# Designing a minibinder for FliT, one change at a time

The target is the flagella biosynthesis regulatory protein FliT from Enterobacterales; the sequence shown may be one domain of it.

Target sequence: MDIMAAYEQVLKLSEQMLTLAKNQQWDQLIEMEMDYLKSVEIITKMIKPTEGELIIQQQLTNMLKKILENENETRNLLRARLDKLAVLIRQTEQEQRVQNSYGQFSEHSYYPDLNLK

Starting minibinder: SKEFEKYKKRIEELREEYKKLGVDTDLSEFDEAIEKVVKLQSEFREEVKKKKKVTLEDIYIELLLEELLIELAYKASEAVSQALKNLIKEYFN

Modelled complex:
Amino acid sequence: MDIMAAYEQVLKLSEQMLTLAKNQQWDQLIEMEMDYLKSVEIITKMIKPTEGELIIQQQLTNMLKKILENENETRNLLRARLDKLAVLIRQTEQEQRVQNSYGQFSEHSYYPDLNLK
Amino acid sequence: SKEFEKYKKRIEELREEYKKLGVDTDLSEFDEAIEKVVKLQSEFREEVKKKKKVTLEDIYIELLLEELLIELAYKASEAVSQALKNLIKEYFN
Repeated sequence: MDIMAAYEQVLKLSEQMLTLAKNQQWDQLIEMEMDYLKSVEIITKMIKPTEGELIIQQQLTNMLKKILENENETRNLLRARLDKLAVLIRQTEQEQRVQNSYGQFSEHSYYPDLNLK
Repeated sequence: SKEFEKYKKRIEELREEYKKLGVDTDLSEFDEAIEKVVKLQSEFREEVKKKKKVTLEDIYIELLLEELLIELAYKASEAVSQALKNLIKEYFN
């Protein structure tokens, strides 16, 4: 595989994952993660350009910096999603305790407000 | 059930790809996530035996499963970032 094409693939996938995170499409982000990790592995194992190939080195370094920016932003959004999930999980646990206090006399389920997007 | 096996398989595949990045050899979070899926599967089988209409338990399990996968995505993102930083360092050294 051409080295420029391999780095461009990682950049493309990193941008797609960031878009999915911004759109709160967590299922699709999770499904894409495997392909993204494989693309990163490919570039980590490639032979690097020699020091005499400064233009190519500059281009690859610029792409790596952009990919890292995308990673940092996506990770911040993943953190925000984890914080939201913790709230939803705690709310669901609290609702289960309320249901159990009534539940020996009722077949109705109680649903917390689930803001999943 | 079939859904729990799907989650276990996905986590195992992520574990192997994470390992291939070569940044971090600590796979304990992946192993712990697999154990949590097994425990959730066991708890789900007990609820099915009781024949109950509690959809709140289904929602709870789905939230816990999503949390596990997002935690692993976060951990993988940290490793990817380190791999990218290592690559940048190699180009300047």

Every structure and binding effect described here is a computed estimate, not a measurement, and would need experiments to confirm it.

## Trial 1: E90D

The reference is, to begin with, the starting design. Its Glu90, near the end of helix 3, forms a salt bridge with the target's Lys48. The change keeps the negative charge but shortens the side chain.

E90D is computed to be neutral, so the reference stays. Asp90 keeps the salt bridge and also rests against Lys48. Preserving the charge probably preserves the interaction.

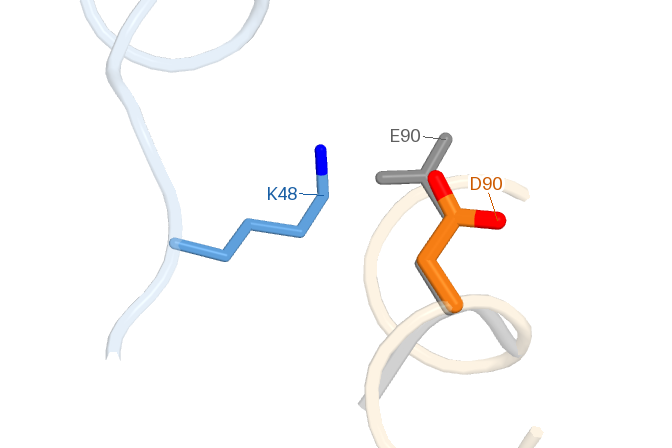
Close-up of E90D with the target's Lys48; the old side chain is gray, the new one orange and the target blue. Only one of the repeated predictions is pictured each time, with dashes for its possible hydrogen bonds; a bond that most other predictions lack is treated as absent in the text.

## Trial 2: Y91L

Next along helix 3, the binder's Tyr91 hydrogen-bonds to the target's Tyr7 and lies against Lys48, Pro49, Gln57, Leu60 and Leu64. Leucine is greasy too, but has neither ring nor hydroxyl.

Y91L is expected to leave affinity about where it was, and the reference is kept. Leu91 still touches Lys48, Pro49 and Leu60, and its backbone hydrogen-bonds to Gln57. The remaining nonpolar contact may offset the lost Tyr7 bond.

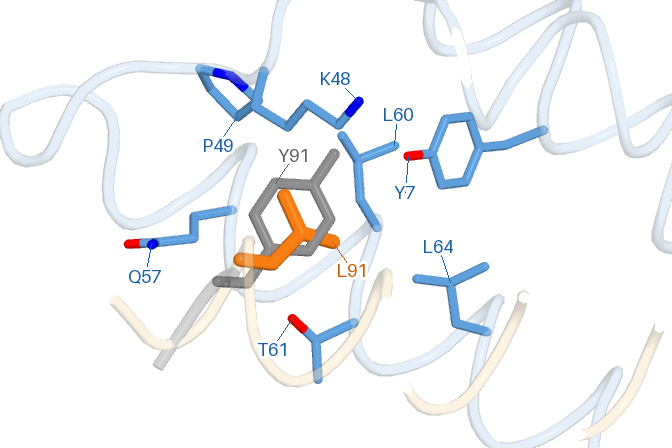
Close-up of Y91L, with target residues including Tyr7, Lys48, Pro49 and Leu60.

## Trial 3: V80M + Y91H

Two helix 3 positions change together. Val80 sits against the target's Tyr36, Val40 and Glu71; Tyr91 has the contacts described in trial 2. Methionine is longer than valine, and histidine is smaller and more polar than tyrosine.

There is no predicted gain or loss from the pair, and the reference stands. Met80 trades Glu71 for Leu37, while His91 retains only Lys48. The effects cannot be separated, though Met80's nonpolar contacts might compensate for those lost at 91.

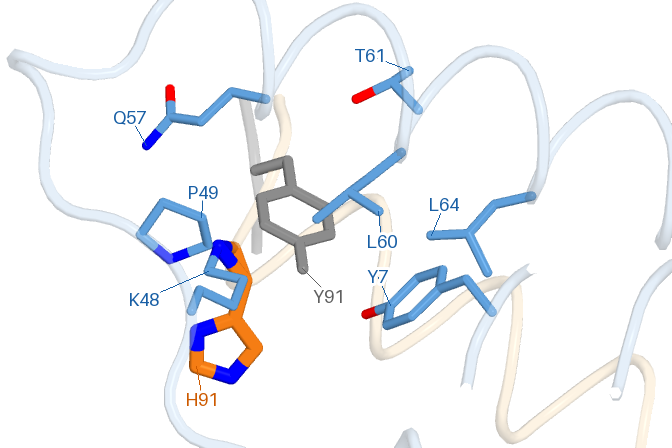
Close-up of Y91H, with target residues including Tyr7, Lys48, Gln57 and Leu64.

## Trial 4: L63F + S77W

Leu63, on helix 3, rests against the target's Leu88 and Ile89. Ser77, on the same helix, hydrogen-bonds to Glu71 and Arg75. Both changes bring in large aromatic side chains.

The double change is expected to bind about as well as the reference, which remains in place. Phe63 adds Leu85 to its contacts. Trp77 swaps the hydrogen bonds for contact with Met17, Tyr36, Glu71, Thr74 and Arg75. Elsewhere, the binder's Ile70 and Tyr74 lose some target contacts, which may cancel the added aromatic surface.

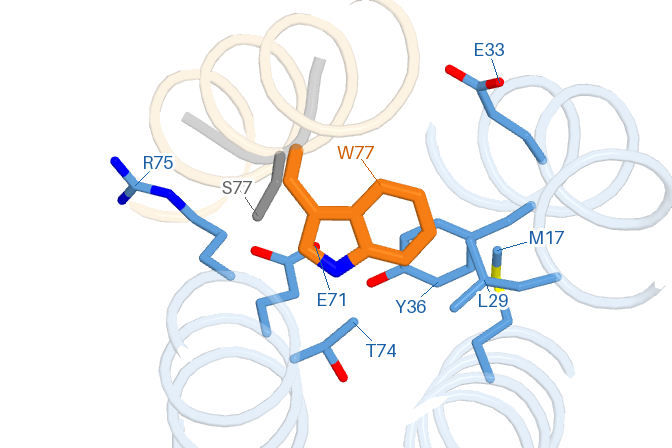
Close-up of S77W, with target residues including Met17, Tyr36, Glu71 and Arg75.

## Trial 5: I70L

The binder's Ile70, midway along helix 3, is surrounded by the target's Trp26, Ile30, Leu78, Arg81 and Leu82. Leucine has the same size and greasiness, but branches differently.

I70L is computed to be neither favorable nor unfavorable, so the reference carries on. Leu70 touches the same five residues. The likeliest reason is simple: one nonpolar side chain replaces another of equal size.

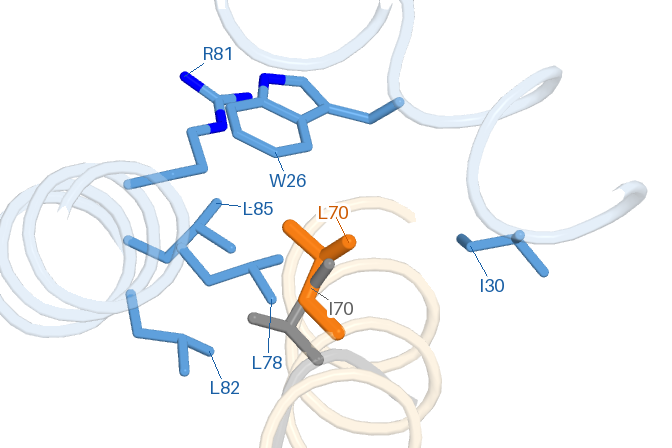
Close-up of I70L, with target residues including Trp26, Ile30, Leu78 and Leu82.

## Trial 6: V54F

Val54 lies in the loop before helix 3 and has no lasting contact with the target. Phenylalanine offers a much larger nonpolar surface.

The predicted affinity hardly moves, and the reference is unchanged. Phe54 finds no lasting partner on the target either, so its extra bulk probably has little to act on.

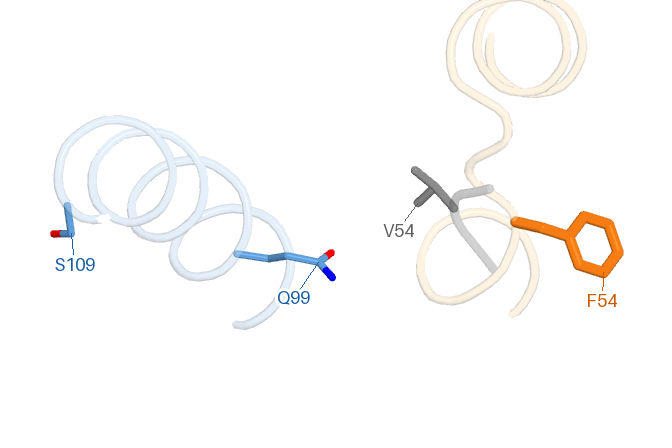
Close-up of V54F, with the target's Gln99 and Ser109.

## Trial 7: L56F

At the start of helix 3, the binder's Leu56 leans on the target's Thr92, Glu95 and Gln96. The change puts an aromatic ring there.

L56F is expected neither to enhance nor to reduce affinity appreciably; the reference holds. Phe56 keeps Thr92 and Gln96 but gives up Glu95. Elsewhere, the binder's Lys36 gains a side-chain hydrogen bond to the backbone of the target's Asp113, while Leu14 and Tyr74 each lose a contact. These shifts may balance out.

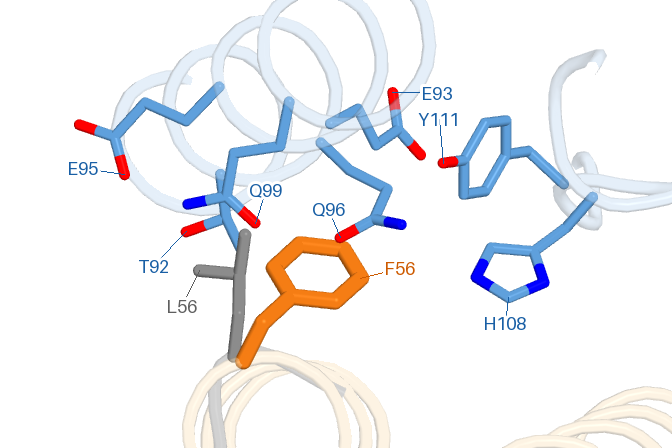
Close-up of L56F, with target residues including Thr92, Glu95 and Gln96.

## Trial 8: E67Q + Y91I

Glu67, on helix 3, touches the target's Ile89, and Tyr91 is still the residue seen in trial 2. One change removes a charge; the other replaces an aromatic side chain with a branched nonpolar one.

Together they are computed to be neutral, and the reference stays. Gln67 still touches Ile89. Ile91 keeps Lys48 and Gln57, with a backbone hydrogen bond to Gln57, but loses Tyr7. Glu67 has no charged partner on the target, which may be why neutralizing it matters little.

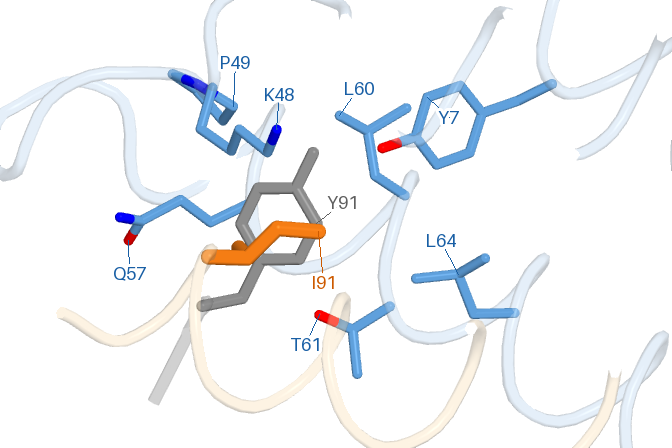
Close-up of Y91I, with target residues including Tyr7, Lys48, Gln57 and Leu60.

## Trial 9: L64Q + Y91K

Leu64, on helix 3, rests against the target's Ile89; Tyr91 has its original contacts. Both changes replace a largely nonpolar side chain with a more polar one.

This pair is a predicted gain, and it becomes the new reference. Gln64 still touches Ile89. Lys91 keeps the hydrogen bond to Tyr7 and the contact with Lys48, but loses Pro49, Gln57, Leu60 and Leu64. With fewer contacts overall, the gain isn't explained by them, and the pair does not show which change deserves the credit.

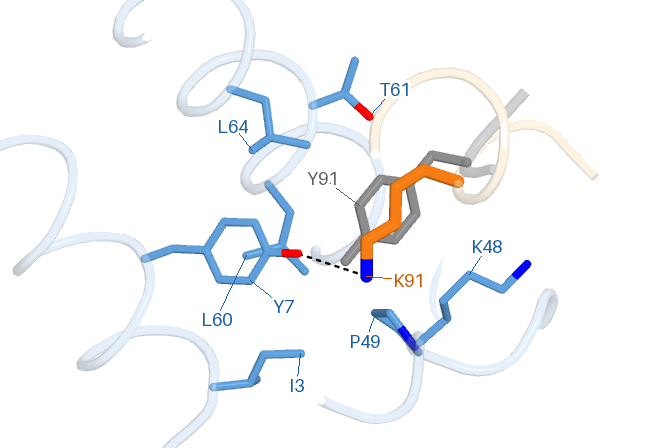
Close-up of Y91K, with target residues including Tyr7, Lys48, Pro49 and Leu60.

## Trial 10: R10E

In the new reference, the binder's Arg10, on helix 1, lies against the target's Ile30 and hydrogen-bonds to its backbone. Glutamate reverses the charge.

R10E is expected to be a stronger binder, and it becomes the reference. Glu10 itself has no lasting target contact. Helix 1 loses ground as Leu14 and Glu17 leave Met34, while on helix 2 Leu27 meets Val40, and Asp31 touches Met34 and forms a salt bridge with Lys38. The improvement may therefore come from a shift in how the binder sits, rather than from Glu10 directly.

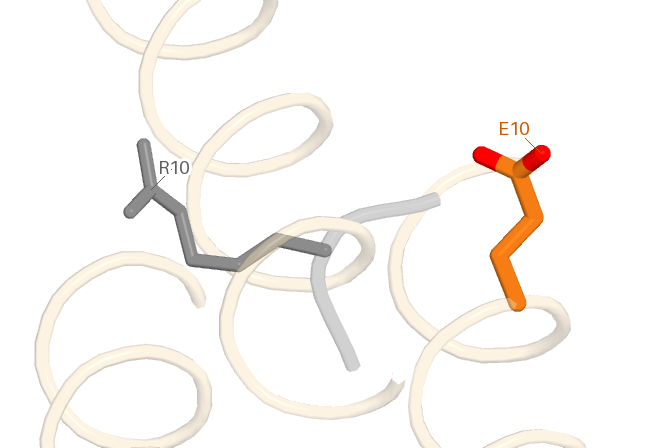
Close-up of R10E, with the old binder laid onto the new pose and no target residue close enough to be drawn.

## Trial 11: I59V

Ile59, on helix 3, grazes the target's Thr92, Tyr110, Tyr111 and Leu114. Valine is slightly smaller and just as nonpolar.

I59V is computed to make no real difference, so the reference is retained. Val59 reaches only Thr92, and the binder's Phe92 loses the target's Leu60. The original contacts were slight, so trimming them probably costs little.

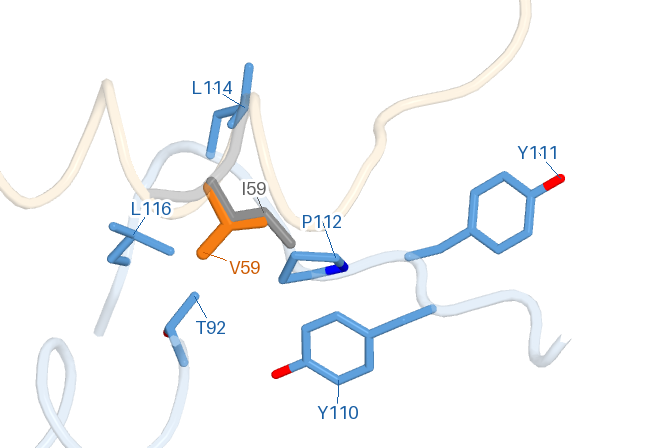
Close-up of I59V, with target residues including Thr92, Tyr110, Tyr111 and Leu114.

## Trial 12: D31I + Y60A

Asp31, on helix 2, touches the target's Met34 and forms a salt bridge with Lys38. Tyr60, on helix 3, lies against Thr92 and Glu93 and hydrogen-bonds to Glu93. Both changes remove polar groups.

The pair is expected to leave affinity much the same; the reference does not change. Ile31 rests against Leu37 and Lys38, while Ala60 merely brushes Thr92 and Gln96. New nonpolar contact at 31 could offset what is lost, but the two effects remain entangled.

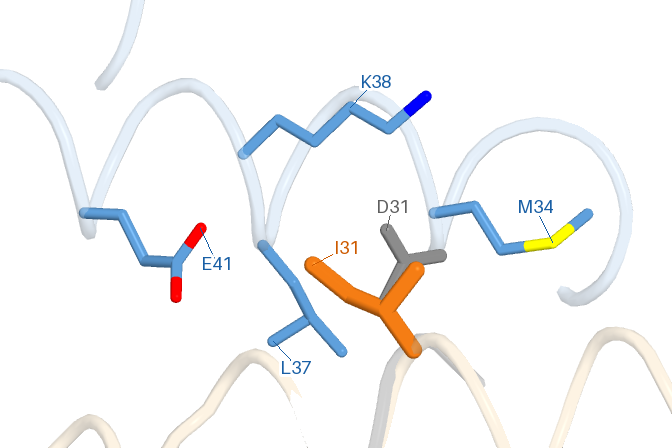
Close-up of D31I, with the target's Met34, Leu37, Lys38 and Glu41.

## Trial 13: E35Y + F92Y

Glu35, on helix 2, touches the target's Met34. Phe92, near the end of helix 3, now rests against Lys48, Pro49, Gln57, Leu60 and Leu64, much of the surface Tyr91 once covered. Both become tyrosine.

No gain or loss is predicted, and the reference remains. Tyr35 still touches Met34. Tyr92 moves to Thr61 and Lys65, with a hydrogen bond to Lys65. That polar contact may make up for the nonpolar ones given up.

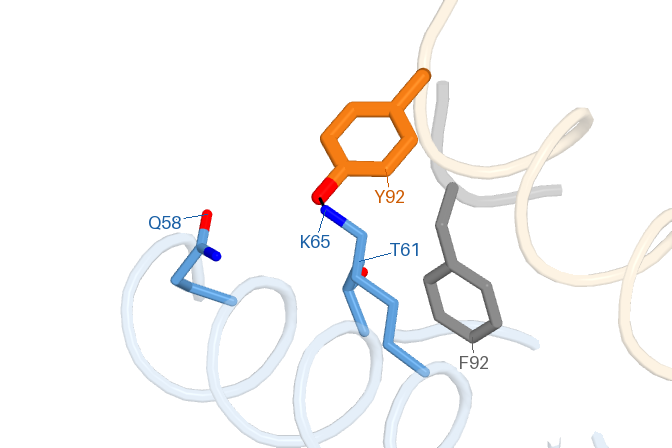
Close-up of F92Y, with the old binder laid onto the new pose and the target's Gln58, Thr61 and Lys65.

## Trial 14: R45Q + L63H

Arg45, on helix 2, forms a salt bridge with the target's Asp27. Leu63, on helix 3, rests against Leu88 and Ile89. One change removes a charge and the other adds polarity.

The double change is computed to be neutral, leaving the reference as it was. Gln45 has no lasting contact, while His63 keeps both of Leu63's. The binder's Asp31 also loses its salt bridge with Lys38. The contacts do not explain why these losses carry no predicted cost.

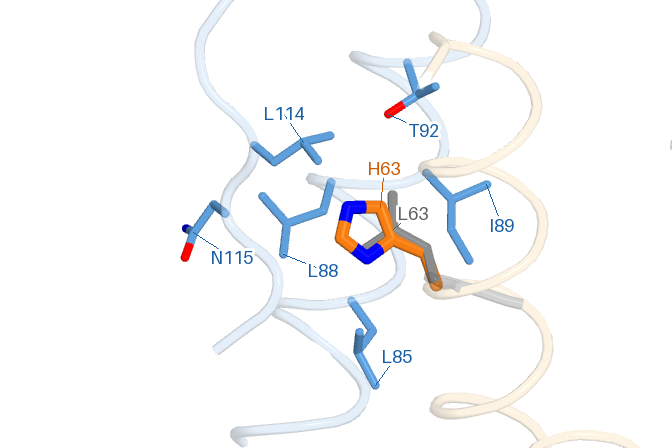
Close-up of L63H, with target residues including Leu85, Leu88, Ile89 and Thr92.

## Trial 15: E62D + E78M

Both residues are on helix 3. Glu62 has no lasting target contact, and Glu78 only skims the target's Arg75. The first change keeps its charge; the second exchanges charge for a nonpolar side chain.

Predicted affinity stays level, and so does the reference. Asp62 remains without a partner, and Met78 skims Arg75 as before. Changes this peripheral probably have little to disturb.

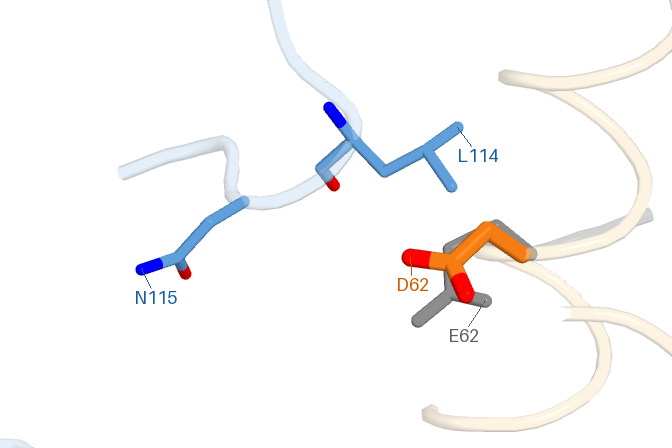
Close-up of E62D, with the target's Leu114 and Asn115.

## Trial 16: Q64L + K91I

This trial revisits the positions of trial 9. In the present reference, Gln64 brushes the target's Ile89, and Lys91 brushes Met46 and Lys48. Position 64 returns to leucine, while 91 takes isoleucine.

The pair is expected to be an equal binder, and the reference is kept. Leu64 sits more firmly on Ile89; Ile91 touches Gln57 and Leu60, and its backbone hydrogen-bonds to Gln57. Phe92 loses those same two residues, so one nonpolar contact may simply be replacing another.

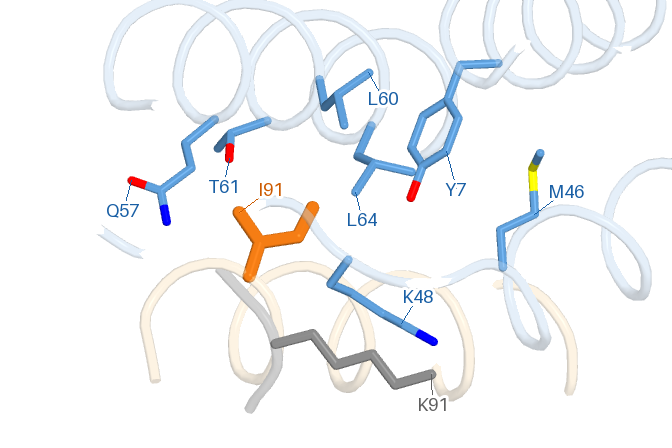
Close-up of K91I, with target residues including Met46, Lys48, Gln57 and Leu60.

## Trial 17: V38H + A83L

Val38, on helix 2, grazes the target's Ile30, and Ala83, on helix 3, grazes Thr44. Histidine brings polarity, and leucine brings nonpolar bulk.

Together they are computed to be neither favorable nor unfavorable, and the reference stands. His38 now rests against Glu31, while Leu83 still only grazes Thr44. Both positions appear to lie at the margin of the interface, where side chains probably count for less.

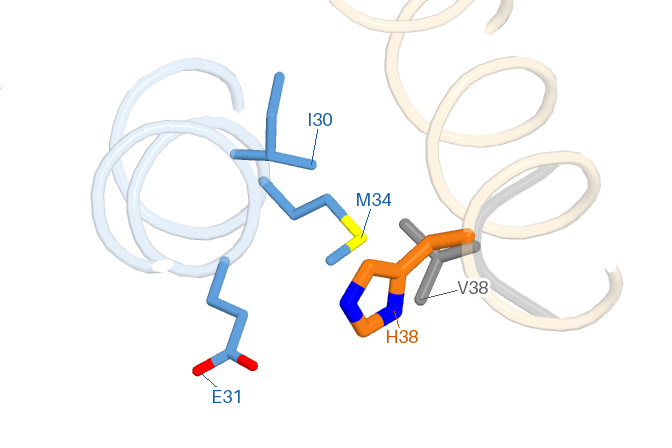
Close-up of V38H, with the target's Ile30, Glu31 and Met34.

## Trial 18: L84S

The binder's Leu84, on helix 3, rests against the target's Ile67 and Leu68. Serine is small and polar.

L84S is expected to have little effect on affinity, so the reference persists. Ser84 keeps Leu68 but loses Ile67, and the binder's Glu78 gains contact with Arg75. Losing nonpolar surface would ordinarily be expected to cost something; the contacts do not settle why it doesn't here.

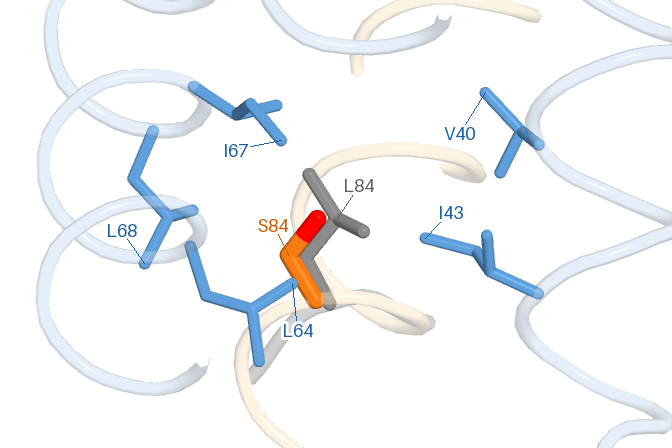
Close-up of L84S, with target residues including Val40, Ile43, Ile67 and Leu68.

## Trial 19: K53S

Lys53, in the loop before helix 3, lightly touches the target's Ser106 and Glu107. Serine is shorter and uncharged.

K53S is a large predicted loss, so the reference is kept. Ser53 lightly touches Glu107 and His108. Farther away, Leu14 and Glu17 on helix 1 regain Met34, while Leu27 loses Val40 and Asp31 loses both Met34 and Lys38. Losing a positive charge near Glu107 may contribute, but such slight contacts do not account for the size of the drop.

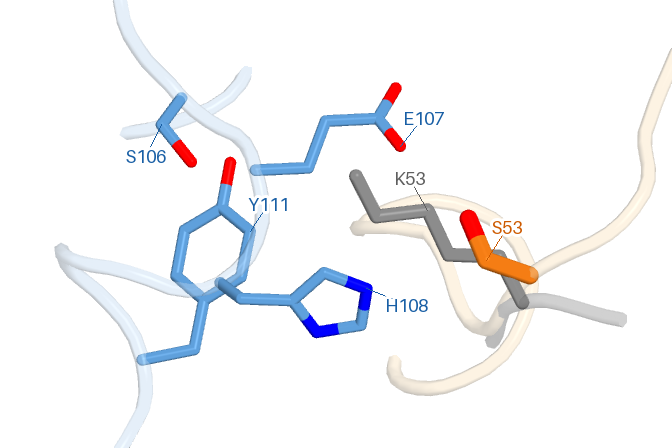
Close-up of K53S, with the target's Ser106, Glu107, His108 and Tyr111.

## The final design

The best design is the one reached in trial 10, which carries L64Q, Y91K and R10E. It is computed to be a far stronger binder than the starting design.

Final sequence: SKEFEKYKKEIEELREEYKKLGVDTDLSEFDEAIEKVVKLQSEFREEVKKKKKVTLEDIYIELQLEELLIELAYKASEAVSQALKNLIKEKFN

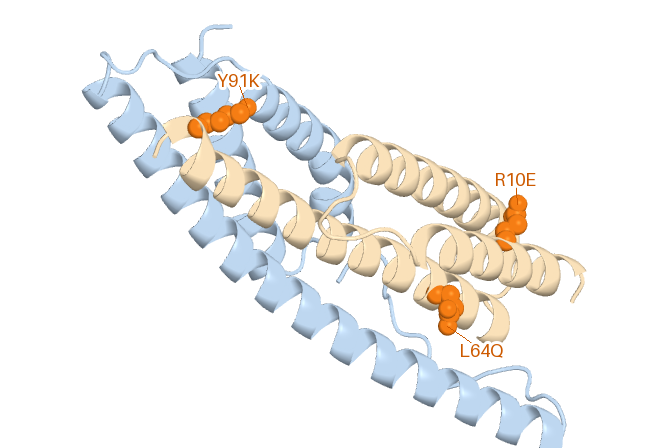
The whole final complex, with the target pale blue, the binder pale orange and the side chains that differ from the start as orange spheres.

## What FliT wants from a binder

The predictions favor a binder whose helix 3 lays a nonpolar face along the target. Ile70 is at its center, among Trp26, Ile30, Leu78 and Leu82, with Leu63, Val80, Leu84 and Leu87 extending the face. Position 70 accepts leucine as well as isoleucine. Nonpolar side chains suit this surface, but not every position is strict: serine at 84 is tolerated, as is histidine at 63 alongside R45Q.

Around that face, charges can pair with the target: Glu66 with Arg81, Arg45 with Asp27, and Asp31 with Lys38. The last two are not shown to be essential, since paired changes that remove them are predicted to be neutral.

At position 10, glutamate is favored over arginine, apparently alongside a shift of contacts from helix 1 to helix 2. At 91, lysine arrived in a favorable pair with Gln64, yet Ile91 with Leu64 later does equally well, so neither lysine nor glutamine is a firm requirement.

The clearest thing to avoid is replacing Lys53 with serine. A long, positively charged side chain is the safer choice there, although only serine was tried. More broadly, contact counts alone are a poor guide: Glu10 touches nothing on the target and is favored, while Lys53 touches little and appears to matter greatly.